Designing a small helical binder for UPF0122 protein MYPE4850 from Malacoplasma

Target, UPF0122 protein MYPE4850 (the sequence may be one domain of it): MKELDLSQISLLIDFYGNLLTDKQLQNLIDYYFNDLSLSEIAANNNVSRTAIHDSIKKSKNELEQFENKLKFIYRFNLRKEIYKQIKDNNLLDQLLETEVEQLWKTK
Starting binder, a 63-residue minibinder: MPTKEEFKKKFKEAVKEFAKWIRKNPKANTKEALKMIRKLQKKYGLKSAKVLLKLMRIFLLLK

Predicted structure:
């Protein structure tokens, strides 16, 4: 379903997006989160629609290969089940801060 | 541009508000969460894709 696709791709990009080139990452963001069509992305980049389609497909495959080897999403899902058992909201809030403290450069 | 401390403070406030929204909206789907994330990004001036992705991670963790 669309919800599953958006959830999975968002985690892949969040965990592994900084391992892609800036151009690869921007194309994924435009397609999945900015609602641009392949044609619109292609026009913005002055390349063919096919080139953008192939770029996005390649980028998705690379993200999936990173997950196959590193298992950050798998481990995230294990932590999620543990977080459900935490009743102390202060402790939970501290743990949430650790989940999001990693930010890319903000130049 | 916000200083590093200003950015962290605003982001921490956005996370708190988002976590509260998630708890009040337990049946929200990913599209509804994305809409709320965009609203928070505008409210706190946190326009980057990195912020969007981190807030989505929080949603997926807490739902």
């Amino acid at each position: 379903m669309k919800e599953l696709d958006l959830s999975q791709i968002s985690l892949l990009i969040d965990f592994y997006g900084n391992l892609l080139t800036d151009k690869q990452l921007q194309n994924l963001i435009d397609y999945y989160f900015n609602d641009l069509s392949l044609s619109e992305i292609a026009a913005n980049n002055n390349v063919s629609r096919t080139a953008i389609h192939d770029s996005i497909k390649k980028s998705k495959n690379e993200l999936e290969q990173f997950e196959n080897k590193l298992k950050f999403i798998y481990r995230f899902n294990l932590r999620k089940e543990i977080y459900k058992q935490i009743k102390d909201n202060n402790l939970l809030d501290q743990l949430l801060e650790t989940e999001v403290e990693q930010l890319w450069k903000t130049k | 541009m916000p200083t590093k401390e200003e950015f962290k403070k605003k982001f921490k406030e956005a996370v708190k508000e988002f976590a509260k929204w998630i708890r009040k909206n337990p049946k929200a789907n990913t599209k509804e969460a994305l809409k709320m994330i965009r609203k928070l990004q505008k409210k706190y001036g946190l326009k980057s894709a990195k912020v969007l992705l981190k807030l989505m991670r929080i949603f997926l963790l807490l739902k």

The binder's three helices lie against a mostly helical surface of the target. Helix 1 runs along the target's later stretch, from Asp93 to Leu103. Helix 2 sits near target Leu6 and Phe33. Helix 3 crosses the middle, where greasy residues such as Leu11, Phe76 and Leu96 lie among charged ones such as Asp14, Lys80 and Glu99. Nothing here was tested in the laboratory: the structures and every effect on binding are a model's predictions. Each step changes the running best, the strongest predicted design up to that point.

Problem: Step 1 makes p.Val15Glu + p.Lys63Gln. In the starting design, Val15 on helix 1 has no steady contact with the target, and Lys63, at the tail end, only skims target Lys80 and Lys84. What happens when one residue gains a charge and the other loses one?

Solution: The new design is predicted to bind better and becomes the running best. Glu15 still touches nothing steadily, and Gln63 stays loosely beside the same two lysines. Removing a positive charge near two others may ease repulsion, but the mutations were made together and the contacts don't settle which one matters.

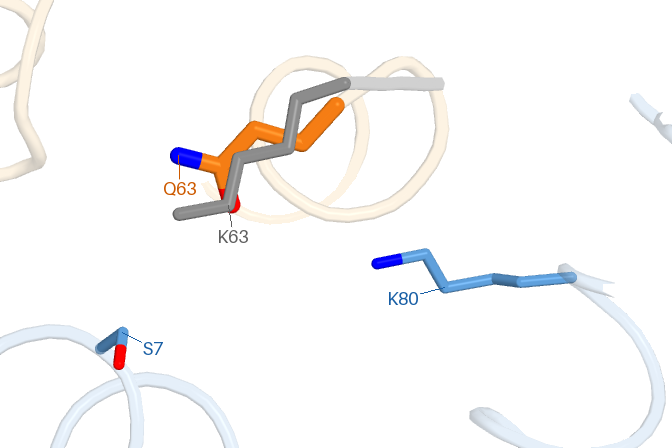
Close-up of p.Lys63Gln near target Ser7 and Lys80, with the old side chain gray, the new one orange and the target blue. These views use one predicted model apiece and draw its polar contacts as dashes; the text counts only contacts that most of the models share.

Problem: Step 2 makes p.Phe11Ile + p.Lys12Pro + p.Leu61Arg + p.Leu62Lys. Phe11 packs against target Leu103 and Trp104, and Lys12 also rests on Trp104. On helix 3, Leu61 covers target Phe76, Tyr83, Leu96 and Glu99, while Leu62 lies loosely by Leu96. Can this surface take so much change?

Solution: By the model, this version is far less likely to bind, and the running best stays. None of the four new residues has a reliably predicted position against the target, so there are no new contacts to read. Proline fits poorly inside a helix, which may be part of the trouble, but the four effects cannot be separated.

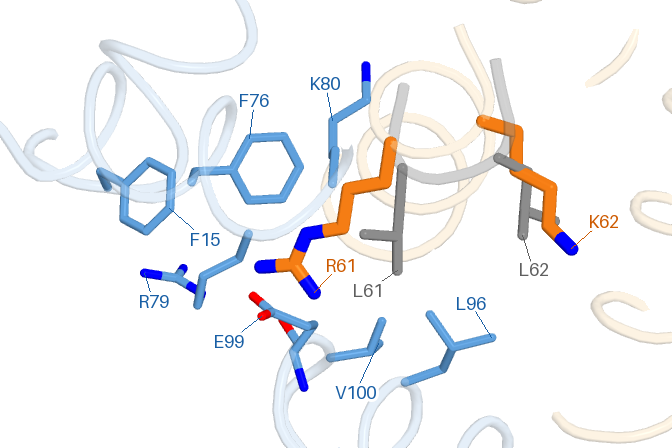
Close-up of p.Leu61Arg and p.Leu62Lys, laid onto the earlier design's pose, near target Phe76, Lys80, Leu96 and Glu99.

Problem: Step 3 makes p.Arg38Lys + p.Leu52Met. Arg38, on helix 2, uses its side chain to hydrogen-bond to the backbone of target Phe33. Leu52, on helix 3, packs against the side of that same Phe33. Does a close relative serve as well at each position?

Solution: The pair scores above the running best, by the model, and replaces it. Lys38 keeps the hydrogen bond to the Phe33 backbone and adds one to target Asn34, while Met52 still packs on Phe33. The extra polar contact may help, though the pair was not split.

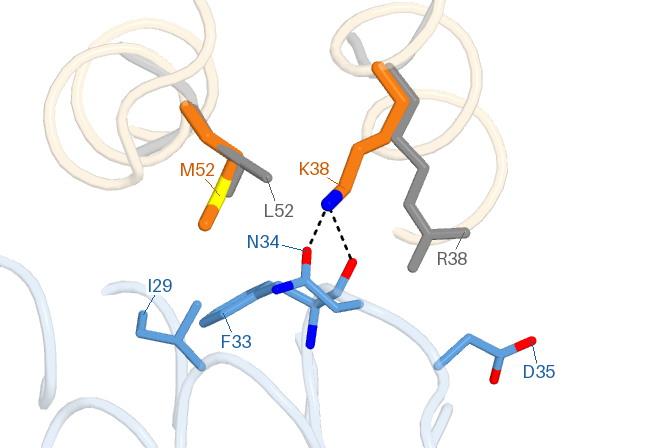
Close-up of p.Arg38Lys and p.Leu52Met around target Ile29, Phe33 and Asn34.

Problem: Step 4 makes p.Phe7Met + p.Lys8Ile + p.Thr30Tyr + p.Met52Phe. Phe7 packs on target Leu103 and Trp104, and Lys8 on Trp104. Thr30, at the start of helix 2, touches target Leu6 and Ser7, and Met52 covers Phe33. What do greasier or larger side chains do here?

Solution: This is a much poorer predicted binder, and it is set aside. Met7 keeps Trp104 but loses Leu103; Ile8 and Phe52 keep their partners; Tyr30 adds target Ser10. Elsewhere, Leu34 comes away from Phe33. The two added aromatic rings may crowd the site, but no single mutation can be blamed.

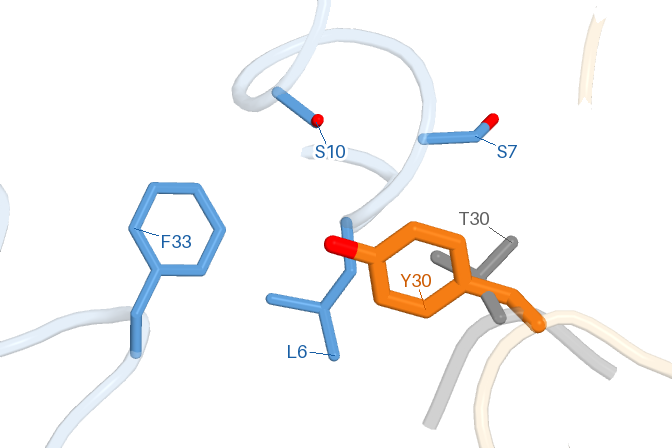
Close-up of p.Thr30Tyr near target Leu6, Ser7, Ser10 and Phe33.

Problem: Step 5 makes one mutation, p.Leu61Ala. Leu61 packs on target Phe76, Tyr83, Leu96 and Glu99. What is the effect of cutting this side chain down to a stub?

Solution: The smaller residue is expected to make a stronger binder, and the design becomes the running best. Ala61 touches only Phe76 and Tyr83, yet other contacts appear: Phe11 reaches target Val100, and Lys12 forms a salt bridge with Glu97. A likely reading is that leucine was slightly too bulky here, and that its neighbors settle better without it.

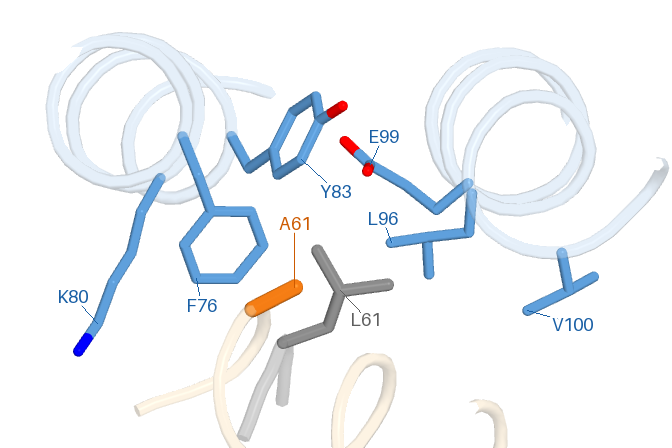
Close-up of p.Leu61Ala near target Phe76, Tyr83, Leu96 and Glu99.

Problem: Step 6 makes p.Lys8Leu + p.Phe11Tyr. Lys8 lies on target Trp104, and Phe11 packs among target Val100, Leu103 and Trp104. Does a greasier residue at 8, with a hydroxyl added at 11, suit this end of the site?

Solution: The variant scores below the running best, by the model, which therefore stands. Leu8 still packs on Trp104, but Tyr11 keeps only Leu103. Tyrosine's polar hydroxyl may sit badly in such a greasy pocket, although Leu8 could share the blame.

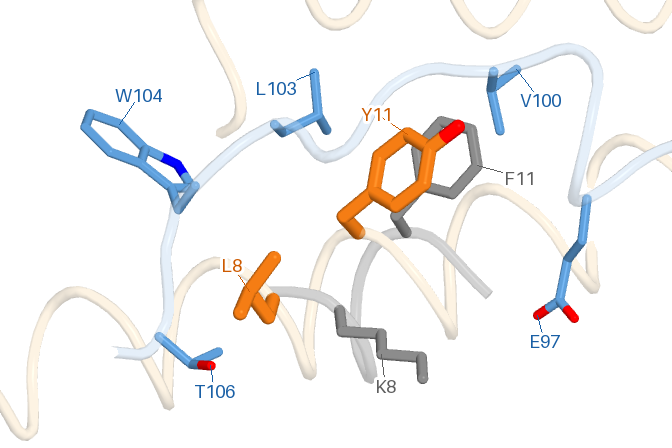
Close-up of p.Lys8Leu and p.Phe11Tyr near target Val100, Leu103 and Trp104.

Problem: Step 7 makes p.Glu15Met + p.Ala19Ile + p.Thr30Ala + p.Leu60Ile. Glu15 and Ala19, on helix 1, have no steady target contact. Thr30 touches target Leu6 and Ser7. Leu60 packs on Ser7, Leu11 and Phe76, and its backbone hydrogen-bonds to Lys80. Can greasier side chains on helix 1 find something to hold?

Solution: The combination is predicted to bind better and becomes the running best. Met15 now packs on target Leu96 and Glu97, and Ile19 on Asp93. Arg23 gains a salt bridge with Asp93. Ala30 keeps only Leu6, and Ile60 keeps its packing but not the backbone bond. The new helix 1 contacts probably help, though the four were never tested apart.

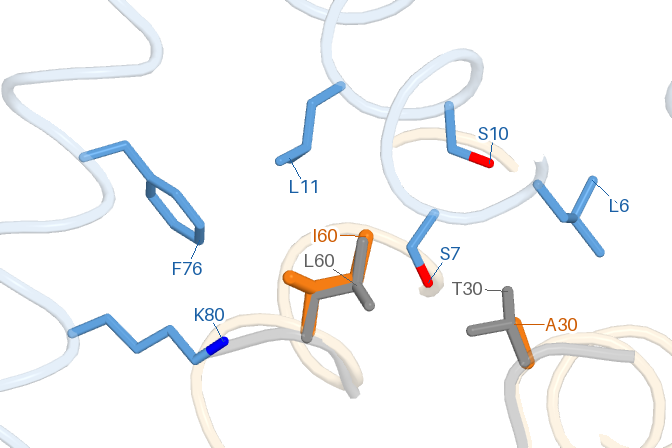
Close-up of p.Thr30Ala and p.Leu60Ile near target Leu6, Ser7, Leu11 and Phe76.

Problem: Step 8 makes p.Arg57Trp + p.Leu62Asn. Arg57, in the middle of helix 3, forms salt bridges with target Asp14 and Glu99, hydrogen-bonds to the backbone of Glu99, and packs on Phe15 and Phe76. Leu62 packs on target Leu92 and Leu96. Could a large aromatic ring replace the charge?

Solution: Binding is predicted to be far worse, and the running best is kept. Trp57 packs on Phe76, Leu96 and Glu99 but has no charge to pair with the two acids, and Asn62 only brushes its old partners. The lost charge pairing is a likely cause, with the weaker greasy contact at 62 as a possible second.

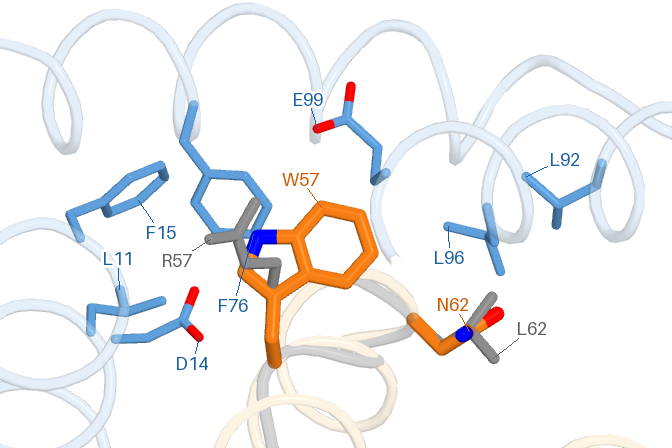
Close-up of p.Arg57Trp and p.Leu62Asn near target Asp14, Phe76, Leu92, Leu96 and Glu99.

Problem: Step 9 makes p.Met15Lys + p.Ala30Ser + p.Leu34Lys + p.Ile58Leu. Met15 packs on target Leu96 and Glu97, Ala30 on Leu6, Leu34 on Phe33, and Ile58 on Leu96 and Val100. Are new charge pairs worth more than greasy contacts?

Solution: This is expected to be a weaker binder, and it is not carried forward. Lys15 pairs with Glu97, and Lys34 with Asp35 while also bonding to the Tyr32 backbone. Ser30 keeps Leu6, but Leu58 loses Val100, and Lys12 gives up its own salt bridge with Glu97. The new charge pairs seem not to repay what is lost, whichever mutation costs most.

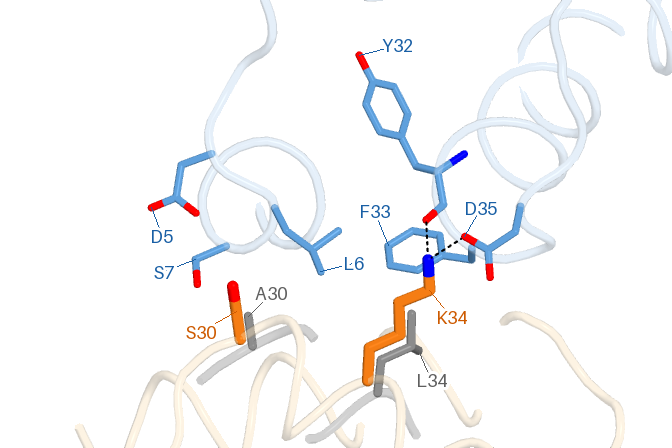
Close-up of p.Ala30Ser and p.Leu34Lys near target Leu6, Tyr32, Phe33 and Asp35.

Problem: Step 10 makes p.Lys4Arg + p.Phe7Ala. Lys4, near the start of helix 1, packs on target Trp104 and hydrogen-bonds to its backbone, and Phe7 packs on Leu103. How much does this outer end contribute?

Solution: The model sees almost no difference, so the running best stays. Arg4 is left loosely near Trp104 and Thr106, and Ala7 loosely near Trp104. Contacts at this edge may add little, unless one mutation offsets the other.

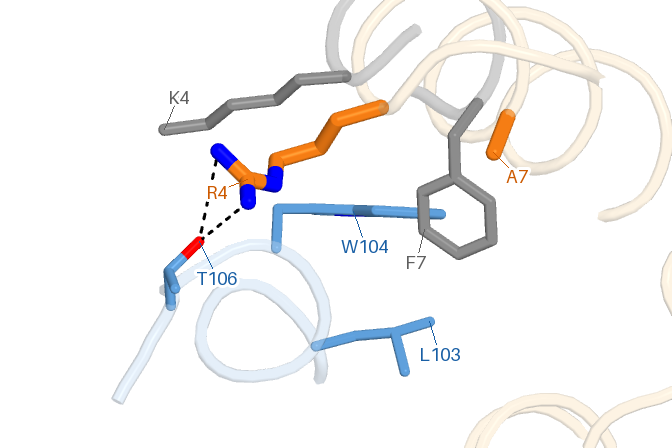
Close-up of p.Lys4Arg and p.Phe7Ala near target Leu103, Trp104 and Thr106.

Problem: Step 11 returns to the middle of helix 3 with p.Arg57Lys alone. Arg57 still pairs with target Asp14 and Glu99 and packs on Phe15 and Phe76, despite lying close to the like-charged Arg79. Is arginine itself needed, or just a positive charge?

Solution: Lysine is predicted to bind about as well, and the running best is unchanged. Lys57 keeps every one of those contacts, including the hydrogen bond to the Glu99 backbone. The positive charge, rather than the exact side chain, is probably what counts.

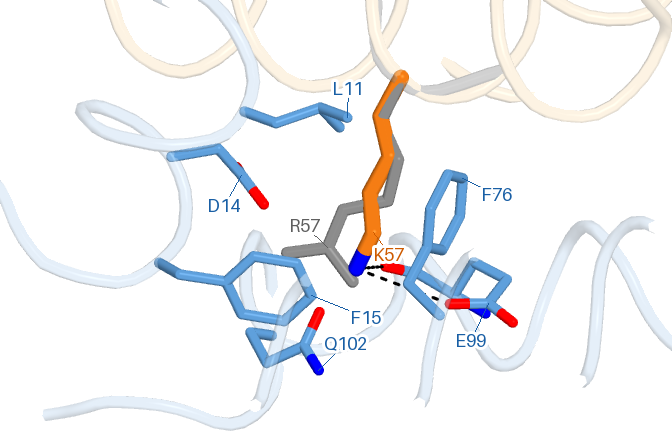
Close-up of p.Arg57Lys near target Asp14, Phe15, Phe76 and Glu99.

Problem: Step 12 makes p.Asn29Ala + p.Leu62Val. Asn29, in the loop before helix 2, hydrogen-bonds to target Glu3, and Leu62 packs on Leu92 and Leu96. What if both are trimmed?

Solution: The result is roughly level with the running best, by the model, and is not adopted. Ala29 has no steady contact, while Val62 keeps Leu96 and loses Leu92. The bond to Glu3 may be worth little, and a somewhat smaller greasy residue at 62 appears tolerable.

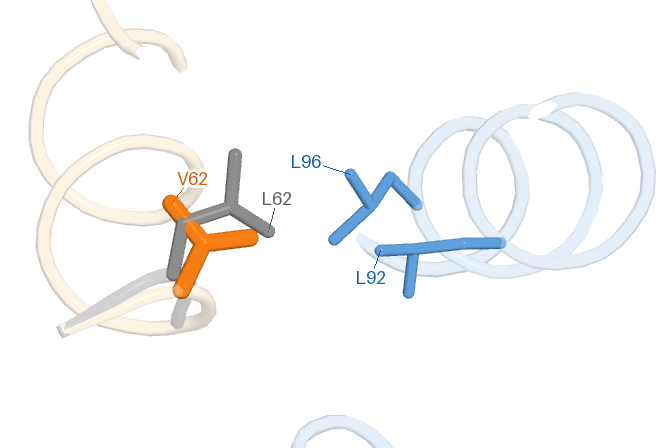
Close-up of p.Leu62Val near target Leu92 and Leu96.

Problem: Step 13 makes p.Arg23Glu + p.Lys31Thr + p.Leu34Val + p.Ile58Thr. Arg23 forms a salt bridge with target Asp93 and a hydrogen bond with Asn89. Lys31 lies loosely by Leu6, Leu34 packs on Phe33, and Ile58 on Leu96 and Val100. What follows from reversing one charge and trimming the rest?

Solution: The model rates this version far less likely to bind, and it is dropped. Glu23 has no steady contact, Thr31 is as loose as before, Val34 holds Phe33 and adds Leu6, and Thr58 only grazes Val100. A negative charge facing Asp93 should repel it, which may explain much of the loss, but Thr58 could contribute too.

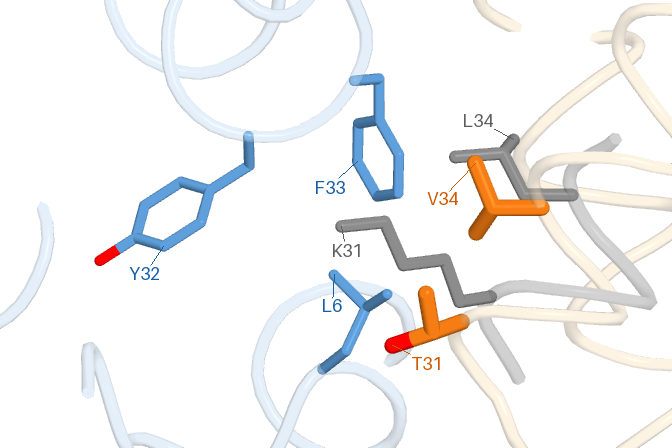
Close-up of p.Lys31Thr and p.Leu34Val near target Leu6, Tyr32 and Phe33.

Problem: Step 14 makes p.Leu53Phe + p.Ile58Lys. Leu53 packs on target Ile13, Asp14 and Phe33, and Ile58 on Leu96 and Val100. Does more bulk at one position and a charge at the other improve the fit of helix 3?

Solution: It is a far poorer predicted binder, and the running best remains. Phe53 actually gains contacts, with Ser10 and Ile29, and Lys58 still touches both of its partners. Contact alone therefore doesn't explain the drop; a charge placed against greasy Leu96 and Val100 is one plausible cost.

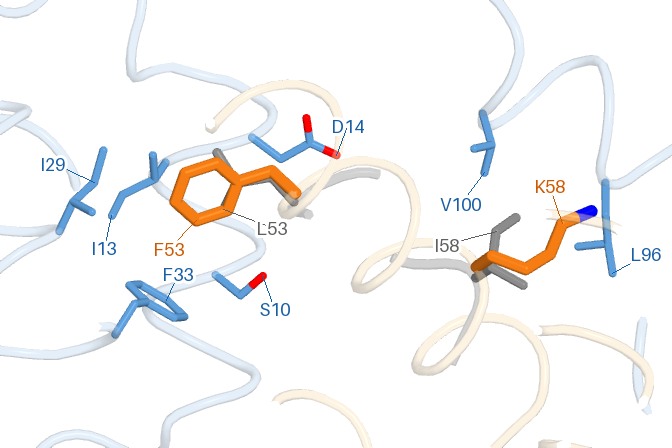
Close-up of p.Leu53Phe and p.Ile58Lys near target Ile13, Ile29, Phe33, Leu96 and Val100.

Problem: Step 15 makes p.Leu53Gln + p.Lys54Leu. Leu53 packs as before, and Lys54 forms a salt bridge with target Asp14 while packing on Val100, Gln102 and Leu103. What if the greasy residue turns polar and the charged one greasy?

Solution: The swap is predicted to bind worse, and it goes no further. Gln53 touches the same three residues as leucine did. Leu54 keeps Val100, Gln102 and Leu103 but loses Asp14. That missing salt bridge is a reasonable suspect, alongside the polar group at 53.

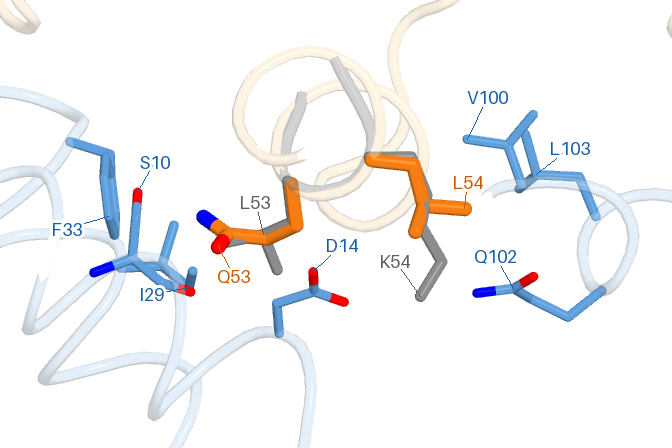
Close-up of p.Leu53Gln and p.Lys54Leu near target Asp14, Phe33, Val100 and Leu103.

Problem: Step 16 makes p.Met15Tyr + p.Leu62Arg. Met15 packs on target Leu96 and Glu97, and Leu62 on Leu92 and Leu96. Could polar groups reach the nearby Asp93 and still cover the greasy patch?

Solution: They do reach it, yet the design is expected to be a weaker binder than the running best. Tyr15 hydrogen-bonds to the Asp93 backbone and keeps Glu97 but loses Leu96. Arg62 forms a salt bridge with Asp93 and keeps Leu96 but loses Leu92. The polar gains seem not to make up for the lost greasy packing.

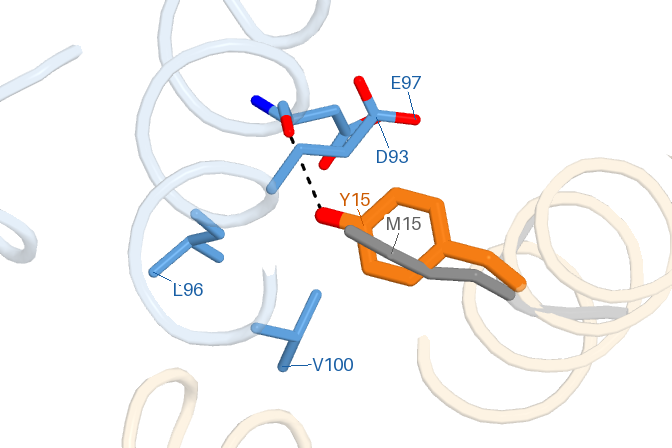
Close-up of p.Met15Tyr near target Asp93, Leu96 and Glu97.

The best design overall is the one from Step 7, which is predicted to bind far better than the starting binder. It differs by p.Val15Met + p.Ala19Ile + p.Thr30Ala + p.Arg38Lys + p.Leu52Met + p.Leu60Ile + p.Leu61Ala + p.Lys63Gln.

Final binder: MPTKEEFKKKFKEAMKEFIKWIRKNPKANAKEALKMIKKLQKKYGLKSAKVMLKLMRIFIALQ

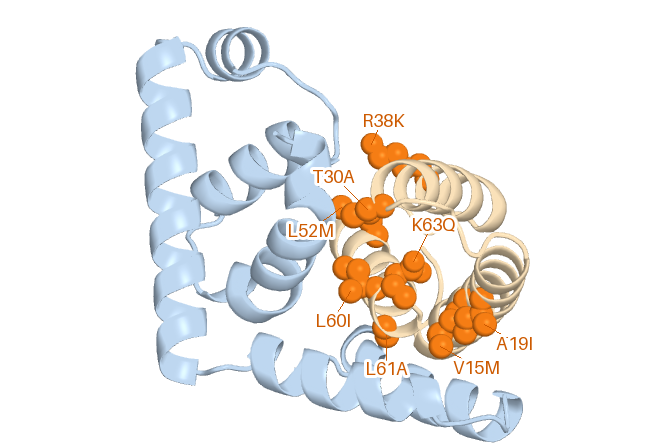
The whole final complex, with the target pale blue, the binder pale orange and the side chains that differ from the start shown as orange spheres.

What does this target want from a binder? On helix 3, the predictions favor a positive charge at 57, between target Asp14 and Glu99, where arginine and lysine do equally well. They favor alanine over leucine at 61, the clearest lesson on size because that mutation was made alone. The remaining lessons come from mutations made together and are less certain. Leucine at 53, lysine at 54 and isoleucine at 58 all belong to the best design, and every variant that changed them scored lower or far lower. Position 62 seems to want a greasy side chain, with valine tolerated and polar or charged ones found only in poorer designs.

On helix 1, the predictions favor phenylalanine at 11, methionine at 15 against Leu96, and arginine at 23 facing Asp93. On helix 2, they favor a small residue at 30, leucine at 34 and lysine at 38, with methionine at 52 on helix 3 sharing Phe33. Positions 4, 7 and 29 look more forgiving. The things to avoid are negative charge near Asp93, polar or charged groups set against the greasy patch around Leu92, Leu96 and Val100, and proline within helix 1. A new salt bridge or an extra contact is not enough by itself: several variants gained one and were still predicted to bind worse.